# Replacements in a minibinder against a Nitrospiraceae PEP-CTERM protein

The binder covers a patch of loops and a short helix on a PEP-CTERM sorting domain-containing protein from Nitrospiraceae. This surface offers leucine and tyrosine side chains alongside exposed backbone groups.

Target sequence: MKHLKMLLAVGLLLFSASQSWAIPLTVGGSPQLFQFTGGTGWIDIPSDGYQFTTTSSVKIDLTDRLLIGDRYQLYVNNTYMMTTSPITYALDGLQTGATTFNEAWSNPYLSKGSLYLGPGTYDLDIKVVRVARGVTYGSGYIRATNNVPEPATILMLGAGILGLGLLQYRKWFRTNS

Starting binder, 63 residues: MTLQEKINDYSERIAEAAEEEGSVVITIMIDGIPVTIDAKYDPNKDIEAEVRKRYEEAVAAAQ

A model of the two together, with the target as the first chain:
Amino acid sequence: MKHLKMLLAVGLLLFSASQSWAIPLTVGGSPQLFQFTGGTGWIDIPSDGYQFTTTSSVKIDLTDRLLIGDRYQLYVNNTYMMTTSPITYALDGLQTGATTFNEAWSNPYLSKGSLYLGPGTYDLDIKVVRVARGVTYGSGYIRATNNVPEPATILMLGAGILGLGLLQYRKWFRTNS
Amino acid sequence: MTLQEKINDYSERIAEAAEEEGSVVITIMIDGIPVTIDAKYDPNKDIEAEVRKRYEEAVAAAQ
Repeated sequence: MKHLKMLLAVGLLLFSASQSWAIPLTVGGSPQLFQFTGGTGWIDIPSDGYQFTTTSSVKIDLTDRLLIGDRYQLYVNNTYMMTTSPITYALDGLQTGATTFNEAWSNPYLSKGSLYLGPGTYDLDIKVVRVARGVTYGSGYIRATNNVPEPATILMLGAGILGLGLLQYRKWFRTNS
Repeated sequence: MTLQEKINDYSERIAEAAEEEGSVVITIMIDGIPVTIDAKYDPNKDIEAEVRKRYEEAVAAAQ
């Protein structure tokens, strides 16, 4: 028991103090709870955000939890990518009781958003840009799932690559003939 | 805030949301008690009475 308490304390300190200790986000894994305690600004649990590498397309889901009124920004590799949905101001500060990801995700009054990423290695950072009325702390969920791009998107990308290839081929053929 | 003050405040906010959006379907926590309100906008409806009723029902069910 004593060794377990010491291990938990050391693990928590190492986990919370390291920027090189960005939490791995498992594609297809469980939603991850994040927290903030200092109002607007970067979240502080985990303070270094999340990291993952993928060889497939990924959907990132980000949602507020419990209290209506929080809004977040998602940064990917230090680049702003999205702000979670607007809130219903009349309901600001009300507690929904939505404690799990599925409850929060299905609640239209909790601010949320999704982002699609191709293959690559990504650092995800979450910034609080609005805090629910009456508090300076909050929490939310983030998850990554495997996602196949829409067929139309794949077709447009393929047509673009083929179009560029055909233009290069025509140029080369003319200059060599 | 007292219980009555919370019920009054939340009811006013739910009524305002229903007016702006046409309807509201929400579960809120009042002193740890989940209270579900499913309301279309109706200027003649007493939202406070409904919130109080749902709260009292939820408390009774928890005992």

Every structure and binding outcome here is computed, and none is measured. Initially, the binder's first helix lies against target Thr88, Ala90, Leu91, Asp92 and Leu94, while its first strand meets target Gln95, Gly97 and Tyr109. Replacements always refer to the binder, and each candidate is compared with the working design, the best so far.

## p.Arg13Thr

Assuming the binder acquires p.Arg13Thr, the predicted complex is less stable. Arg13, in the first helix, packs against target Ala90 and Leu94 and hydrogen-bonds to the Asp92 backbone, despite the like charge of target Arg133 nearby. With threonine, no reliable pose emerges, probably because it is too short to keep those contacts. Arg13 stays.

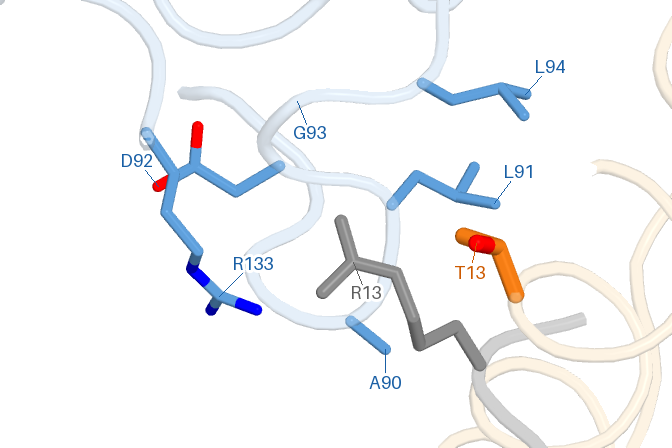
p.Arg13Thr near target Ala90, Asp92, Leu94 and Arg133, with the old side chain gray, the new one orange and target residues blue. In every panel, a dashed line is a polar contact in that particular model; the discussion ignores those that don't recur across predictions.

## p.Glu21Leu

The predicted binding verdict on p.Glu21Leu: improved. Glu21, late in the first helix, packs against target Thr88 and hydrogen-bonds to it. Leucine gives up that bond and only brushes target Thr88 and Tyr109. A nonpolar side chain may suit this edge because it costs less to shield from water than a carboxylate. Leu21 enters the working design.

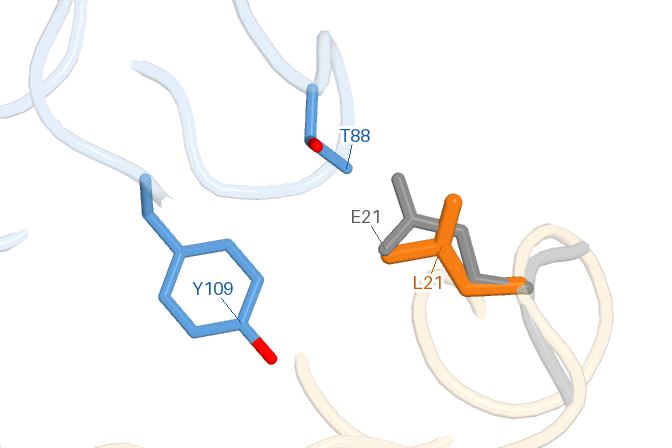
p.Glu21Leu beside target Thr88 and Tyr109.

## p.Glu16Tyr + p.Val24Ser + p.Ile28Val

By the model's reckoning, this candidate is a much weaker binder than the working design. Helix residue Glu16 rests on target Ala90. On the strand, Val24 grazes target Tyr109, and Ile28 grazes target Leu94, Gln95 and Thr96. The candidate finds no dependable placement and is dropped. Added helix bulk or a thinner strand could be responsible.

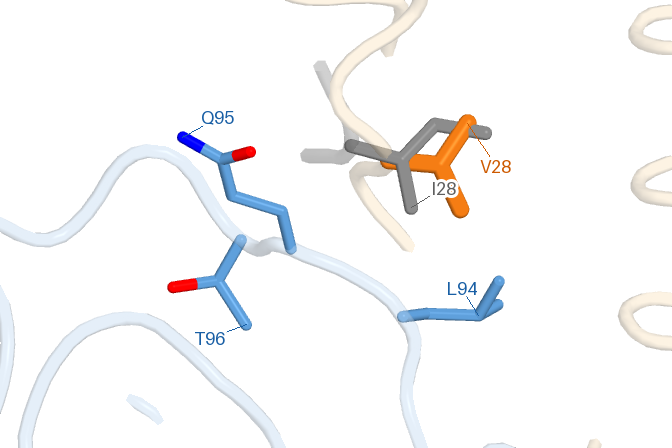
p.Ile28Val, overlaid on the earlier pose, near target Leu94, Gln95 and Thr96.

## p.Arg13Phe

It would seem that p.Arg13Phe leaves predicted affinity far lower. Phenylalanine offers plenty of surface for target Leu94 but cannot donate arginine's hydrogen bond to the Asp92 backbone, and the pose becomes uncertain. Together with threonine, this suggests a need for both reach and a donor. Arg13 remains.

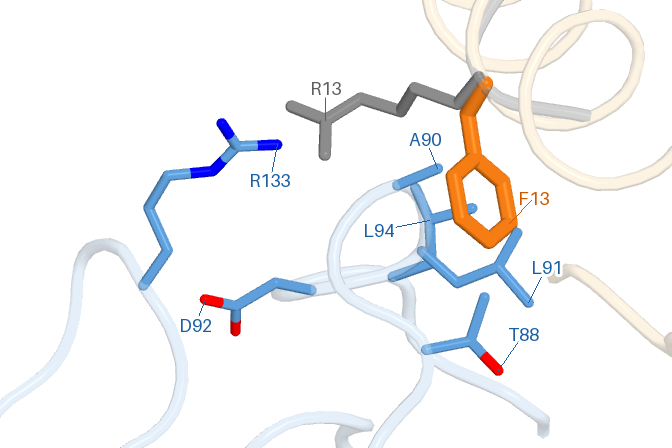
p.Arg13Phe, overlaid on the earlier pose, near target Asp92, Leu94 and Arg133.

## p.Ala17Phe + p.Thr27Trp + p.Met29Thr

With these replacements, the modelled complex is far less stable. Helix residue Ala17 packs against target Leu91. On the strand, Thr27 skims target Gln95 and Thr96, while Met29 pairs backbones with Gln95 and packs against it and Gly97. No convincing pose survives. The new rings may crowd the interface, or threonine may cover too little. None is kept.

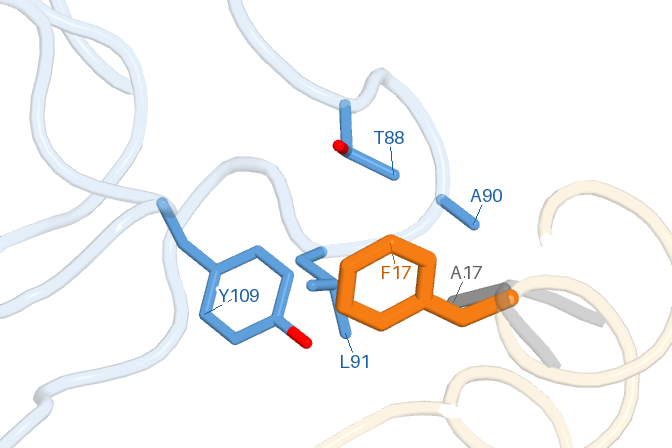
p.Ala17Phe, overlaid on the earlier pose, near target Ala90 and Leu91.

## p.Glu12Arg + p.Val25Leu + p.Glu50Ala

The computed binding verdict on this trio: improved. Strand position 25 hydrogen-bonds through its backbone to target Tyr109 as either valine or leucine. Positions 12 and 50, in the first and second helices, make no lasting target contact before or after. The contacts do not explain the gain, and all three carry forward together.

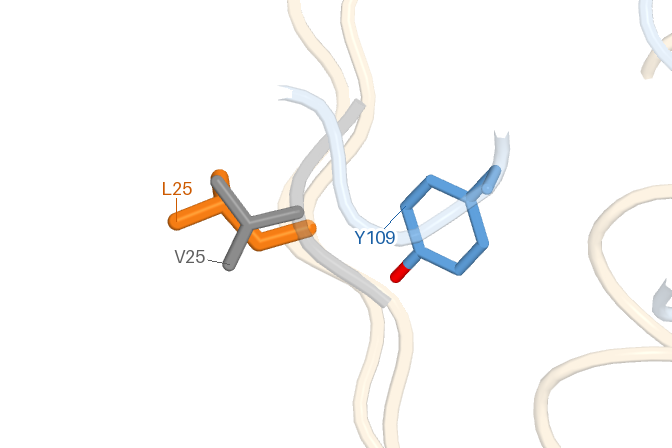
p.Val25Leu beside target Tyr109.

## p.Met29Ile

The model rates the p.Met29Ile candidate about as good a binder as the working design. Isoleucine preserves the backbone pairing with target Gln95 and the packing on Gln95 and Gly97, and adds Thr96. Another sizeable nonpolar side chain apparently serves equally well. Met29 stays.

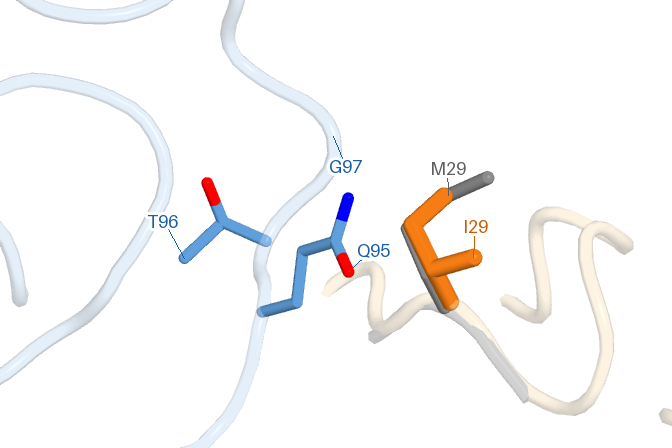
p.Met29Ile against target Gln95, Thr96 and Gly97.

## p.Met29Ser

p.Met29Ser appears to leave predicted affinity far lower. Serine keeps the backbone bond to target Gln95 but loses the packing on Gln95 and Gly97. Further along the strand, binder Leu25 loses its bond to target Tyr109, and binder Ile26 leaves target Leu91. Bulk at position 29 may therefore help seat the whole strand. Serine is discarded.

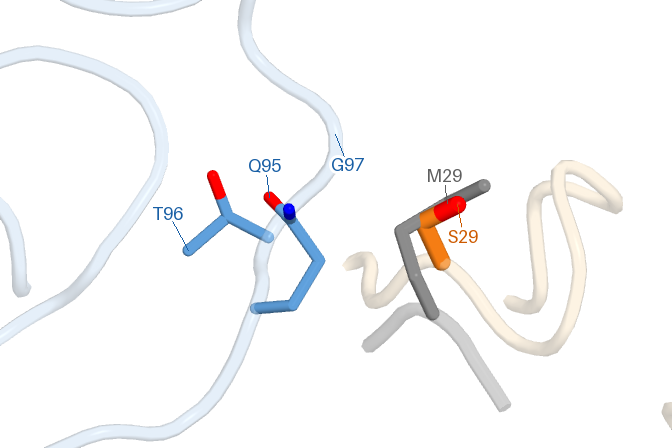
p.Met29Ser beside target Gln95, Thr96 and Gly97.

## p.Ala17Gly + p.Ile26Val + p.Ile28Val

If the binder takes these replacements, the predicted complex is far less stable. Binder Ala17 packs on target Leu91, Ile26 on Leu91 and Tyr109, and Ile28 on Leu94. Each replacement removes a carbon from this hydrophobic layer, and glycine also tends to loosen helices. Their combined effect plausibly explains the lack of a credible pose. The working design stands.

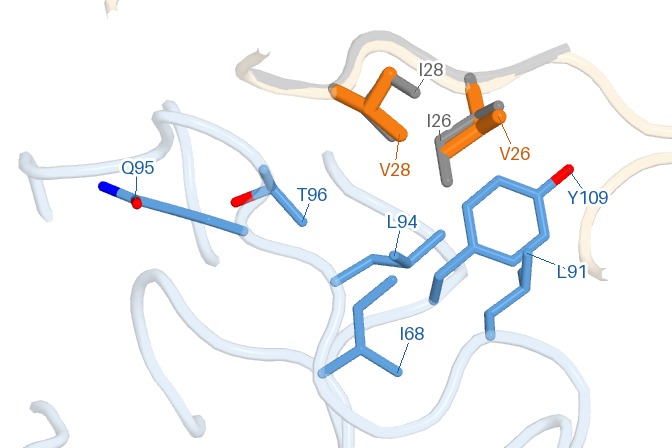
p.Ile28Val and p.Ile26Val, overlaid on the earlier pose, near target Leu91, Leu94 and Tyr109.

## p.Tyr10Trp + p.Glu16Asp + p.Ile26Thr

The predicted binding verdict on this set: greatly worsened. Helix residue Tyr10 packs on target Leu94, Glu16 lightly touches target Ala90, and Ile26 lies against target Leu91 and Tyr109. The candidate has no trustworthy pose and is set aside. Polar threonine in a greasy site is one suspect, as are tryptophan's bulk and aspartate's poor helix propensity.

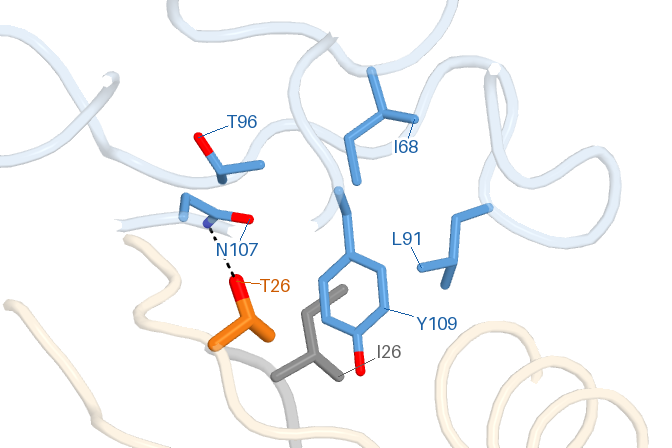
p.Ile26Thr near target Ile68, Leu91 and Tyr109.

## p.Leu25Arg

By the model's reckoning, p.Leu25Arg binds about as well as the working design. The hydrogen bond to target Tyr109 persists. It comes from the binder's backbone, which probably explains why such a different side chain is tolerated. Leu25 is retained.

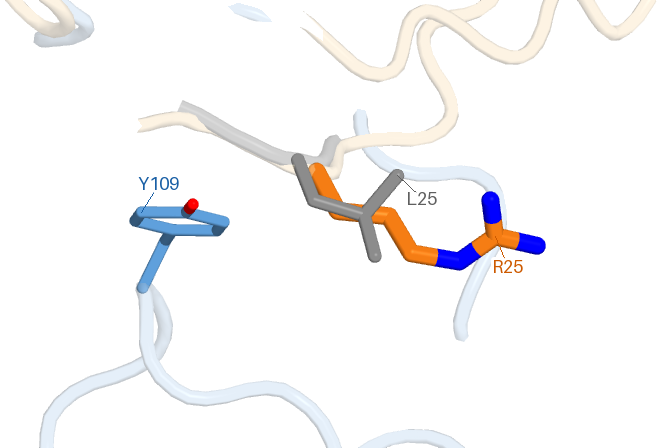
p.Leu25Arg beside target Tyr109.

## p.Ile14His + p.Ala17Ile + p.Leu25Val

It would seem that this combination leaves computed affinity much lower. Helix residue Ile14 grazes target Leu91, Ala17 packs against it, and Leu25 bonds to target Tyr109. No firm pose remains. Val25 supports that bond in earlier designs, so suspicion falls more on the polar histidine and branched isoleucine near Leu91. None carries forward.

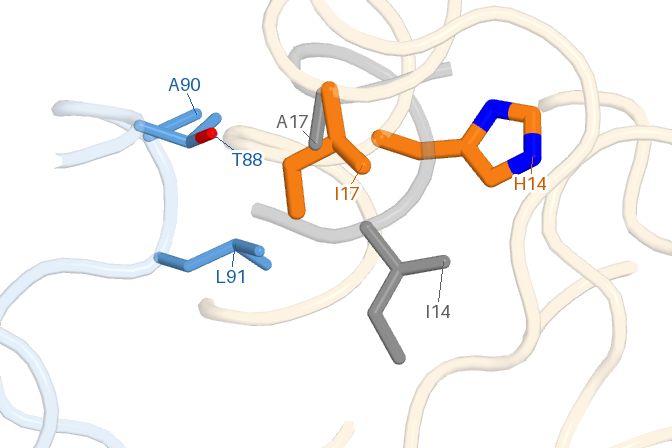
p.Ala17Ile and p.Ile14His, overlaid on the earlier pose, near target Thr88, Ala90 and Leu91.

## p.Ile28Pro

Assuming the binder acquires p.Ile28Pro, the modelled complex is far less stable. Proline still packs on target Leu94, and binder Tyr10 gains a hydrogen bond to the target's Gln95 backbone. However, binder Arg13 comes off Leu94 and binder Ile26 off Leu91. Proline's constrained backbone and missing amide hydrogen probably distort the strand. Ile28 stays.

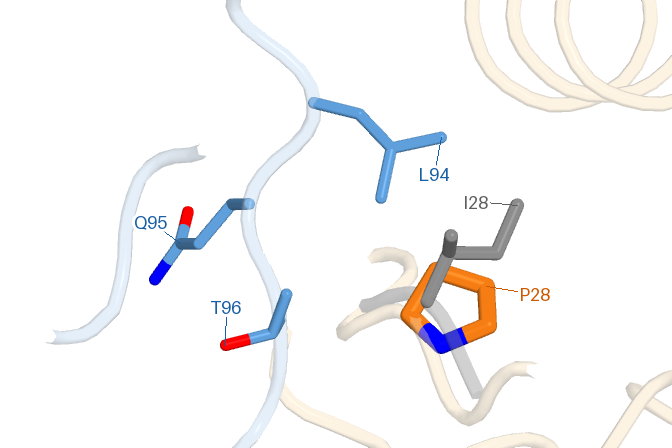
p.Ile28Pro beside target Leu94, Gln95 and Thr96.

## p.Ser11Ala

The predicted binding verdict on p.Ser11Ala: improved. Neither residue makes steady target contact, and binder Ile26 even loses its packing on target Leu91, so the contacts do not account for the gain. Alanine favors helices more than serine and may steady the first helix. Ala11 joins the working design.

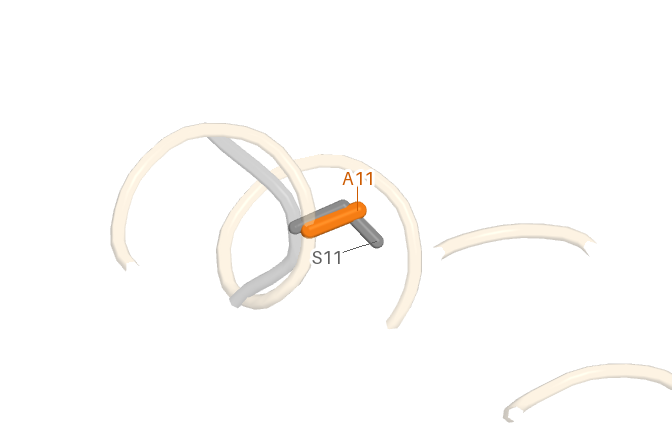
p.Ser11Ala, with no target residue close enough to be drawn.

## p.Leu25Asp + p.Asn44Asp + p.Val51Ile

The model reckons this candidate a far weaker binder than the working design. Asp25 keeps the backbone bond to target Tyr109, while loop position 44 and second-helix position 51 still make no steady target contact. The contacts leave the loss unexplained, although aspartate is generally a poor strand former. The set is dropped.

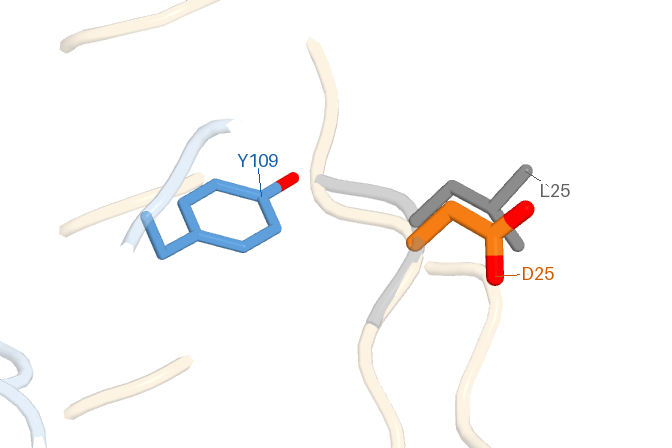
p.Leu25Asp beside target Tyr109.

## p.Leu25Ser + p.Met29Tyr + p.Thr36His

These replacements appear to leave predicted affinity higher. Ser25 maintains the backbone bond to target Tyr109. Tyr29 keeps methionine's contacts with target Gln95 and Gly97 and also covers Thr96. Position 36, on the second strand, has no lasting target contact either way, and binder Glu16 stops packing on target Ala90.

A flat ring may suit the exposed backbone around target Gly97. Yet Ile29 also reaches Thr96 without a gain, and tyrosine is not tested alone. All three enter the working design.

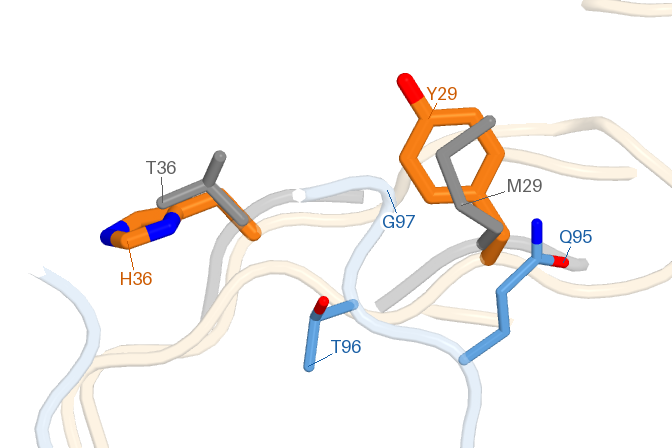
p.Met29Tyr and p.Thr36His, with target Gln95, Thr96 and Gly97.

## p.Ala17Ser + p.Val24Ile + p.Thr27Ser

Should the binder acquire this set, the predicted complex is much less stable. Binder Ala17 sits on target Leu91, Val24 brushes Tyr109, and Thr27 brushes Gln95 and Thr96. The placement becomes unreliable. A hydroxyl against Leu91 may be costly, though the strand changes could also matter. None is adopted.

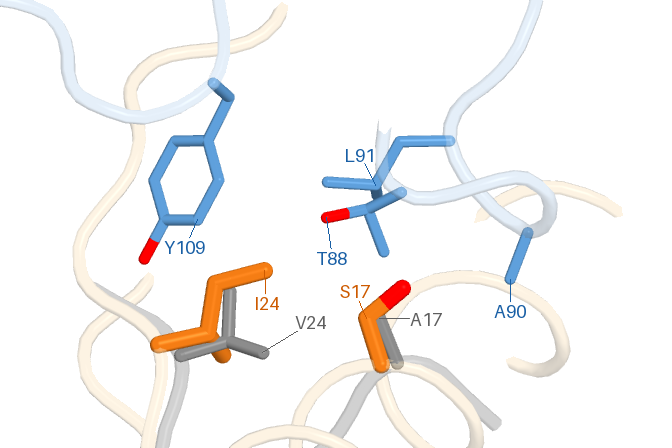
p.Ala17Ser and p.Val24Ile, overlaid on the earlier pose, near target Leu91 and Tyr109.

## p.Ile14Leu

The computed binding verdict on p.Ile14Leu: steady. Leucine turns a glancing contact with target Leu91 into fuller packing, without an evident benefit. Either aliphatic side chain seems adequate here, and Ile14 stays.

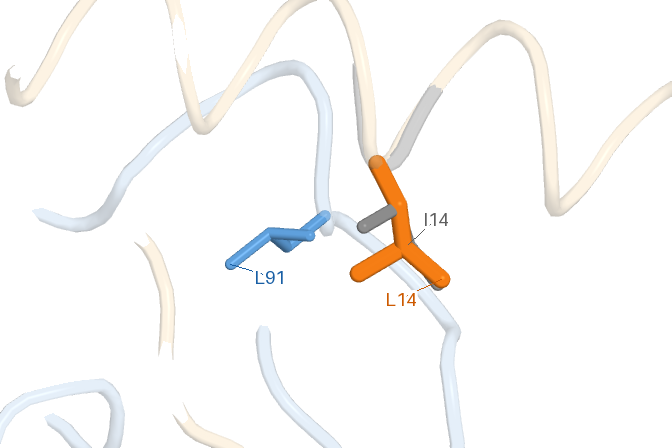
p.Ile14Leu beside target Leu91, with the old binder overlaid on the new pose.

## p.Arg13Lys + p.Glu20Arg + p.Ser23Gly

By the model's reckoning, this candidate binds far more weakly than the working design. Binder Arg13 now hydrogen-bonds to the backbones of target Ala90 and Asp92 and packs on Leu94. Binder Glu20 skims target Thr88, and Ser23 skims Tyr109. No secure pose results. Lysine keeps the charge but may not bridge both carbonyls as arginine's broad guanidinium group can, although the other replacements cloud that reading. The set is not kept.

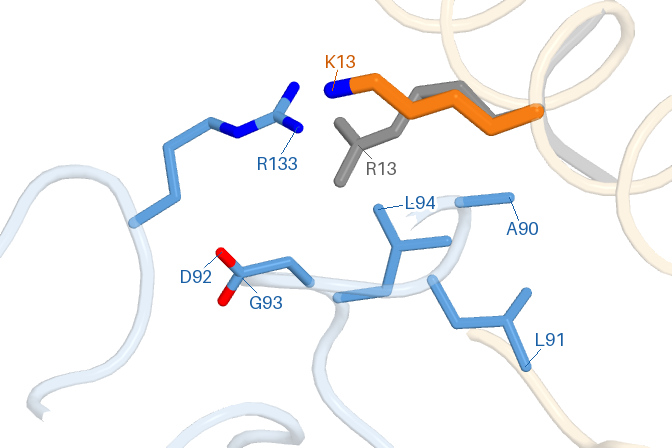
p.Arg13Lys, overlaid on the earlier pose, near target Ala90, Asp92, Leu94 and Arg133.

## The final design

The best design overall carries p.Ser11Ala + p.Glu12Arg + p.Glu21Leu + p.Val25Ser + p.Met29Tyr + p.Thr36His + p.Glu50Ala. It is predicted to bind far better than the start, with a confidently modelled interface.

Final sequence: MTLQEKINDYARRIAEAAEELGSVSITIYIDGIPVHIDAKYDPNKDIEAAVRKRYEEAVAAAQ

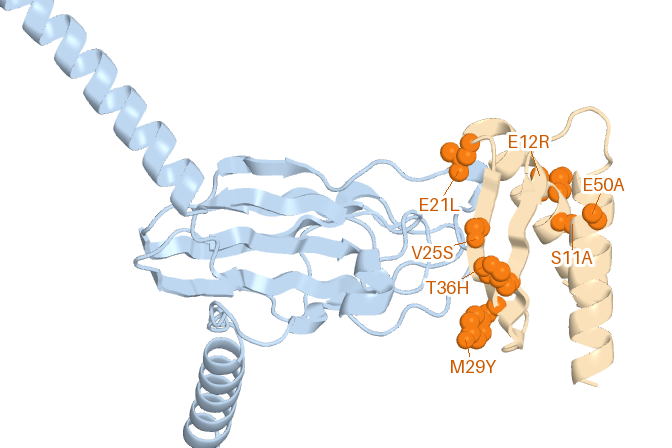
The final complex, with the target pale blue, the binder pale orange and side chains that differ from the start as orange spheres.

## What this target wants from a binder

On the binder's first helix, the predictions favor arginine at 13, bonding to the target's Ala90 and Asp92 backbones and lying along Leu94. They favor leucine at 21 against target Thr88 and Tyr109, and helix-forming alanine at 11. Alanine at 17 appears to suit target Leu91, though its alternatives are tested only in combinations.

Binder Tyr10 and Ile28 supply hydrophobic packing on target Leu94, and Ile26 on target Tyr109. The strand also holds on through backbone bonds, from position 25 to target Tyr109 and from 29 to target Gln95. Position 25 accepts varied side chains, with aspartate in doubt, whereas 29 needs a substantial one, such as methionine, isoleucine or tyrosine.

The predictions argue against threonine or phenylalanine at 13, proline at 28 and serine at 29 and, less certainly, against changing Ala17 or shrinking the strand's isoleucines.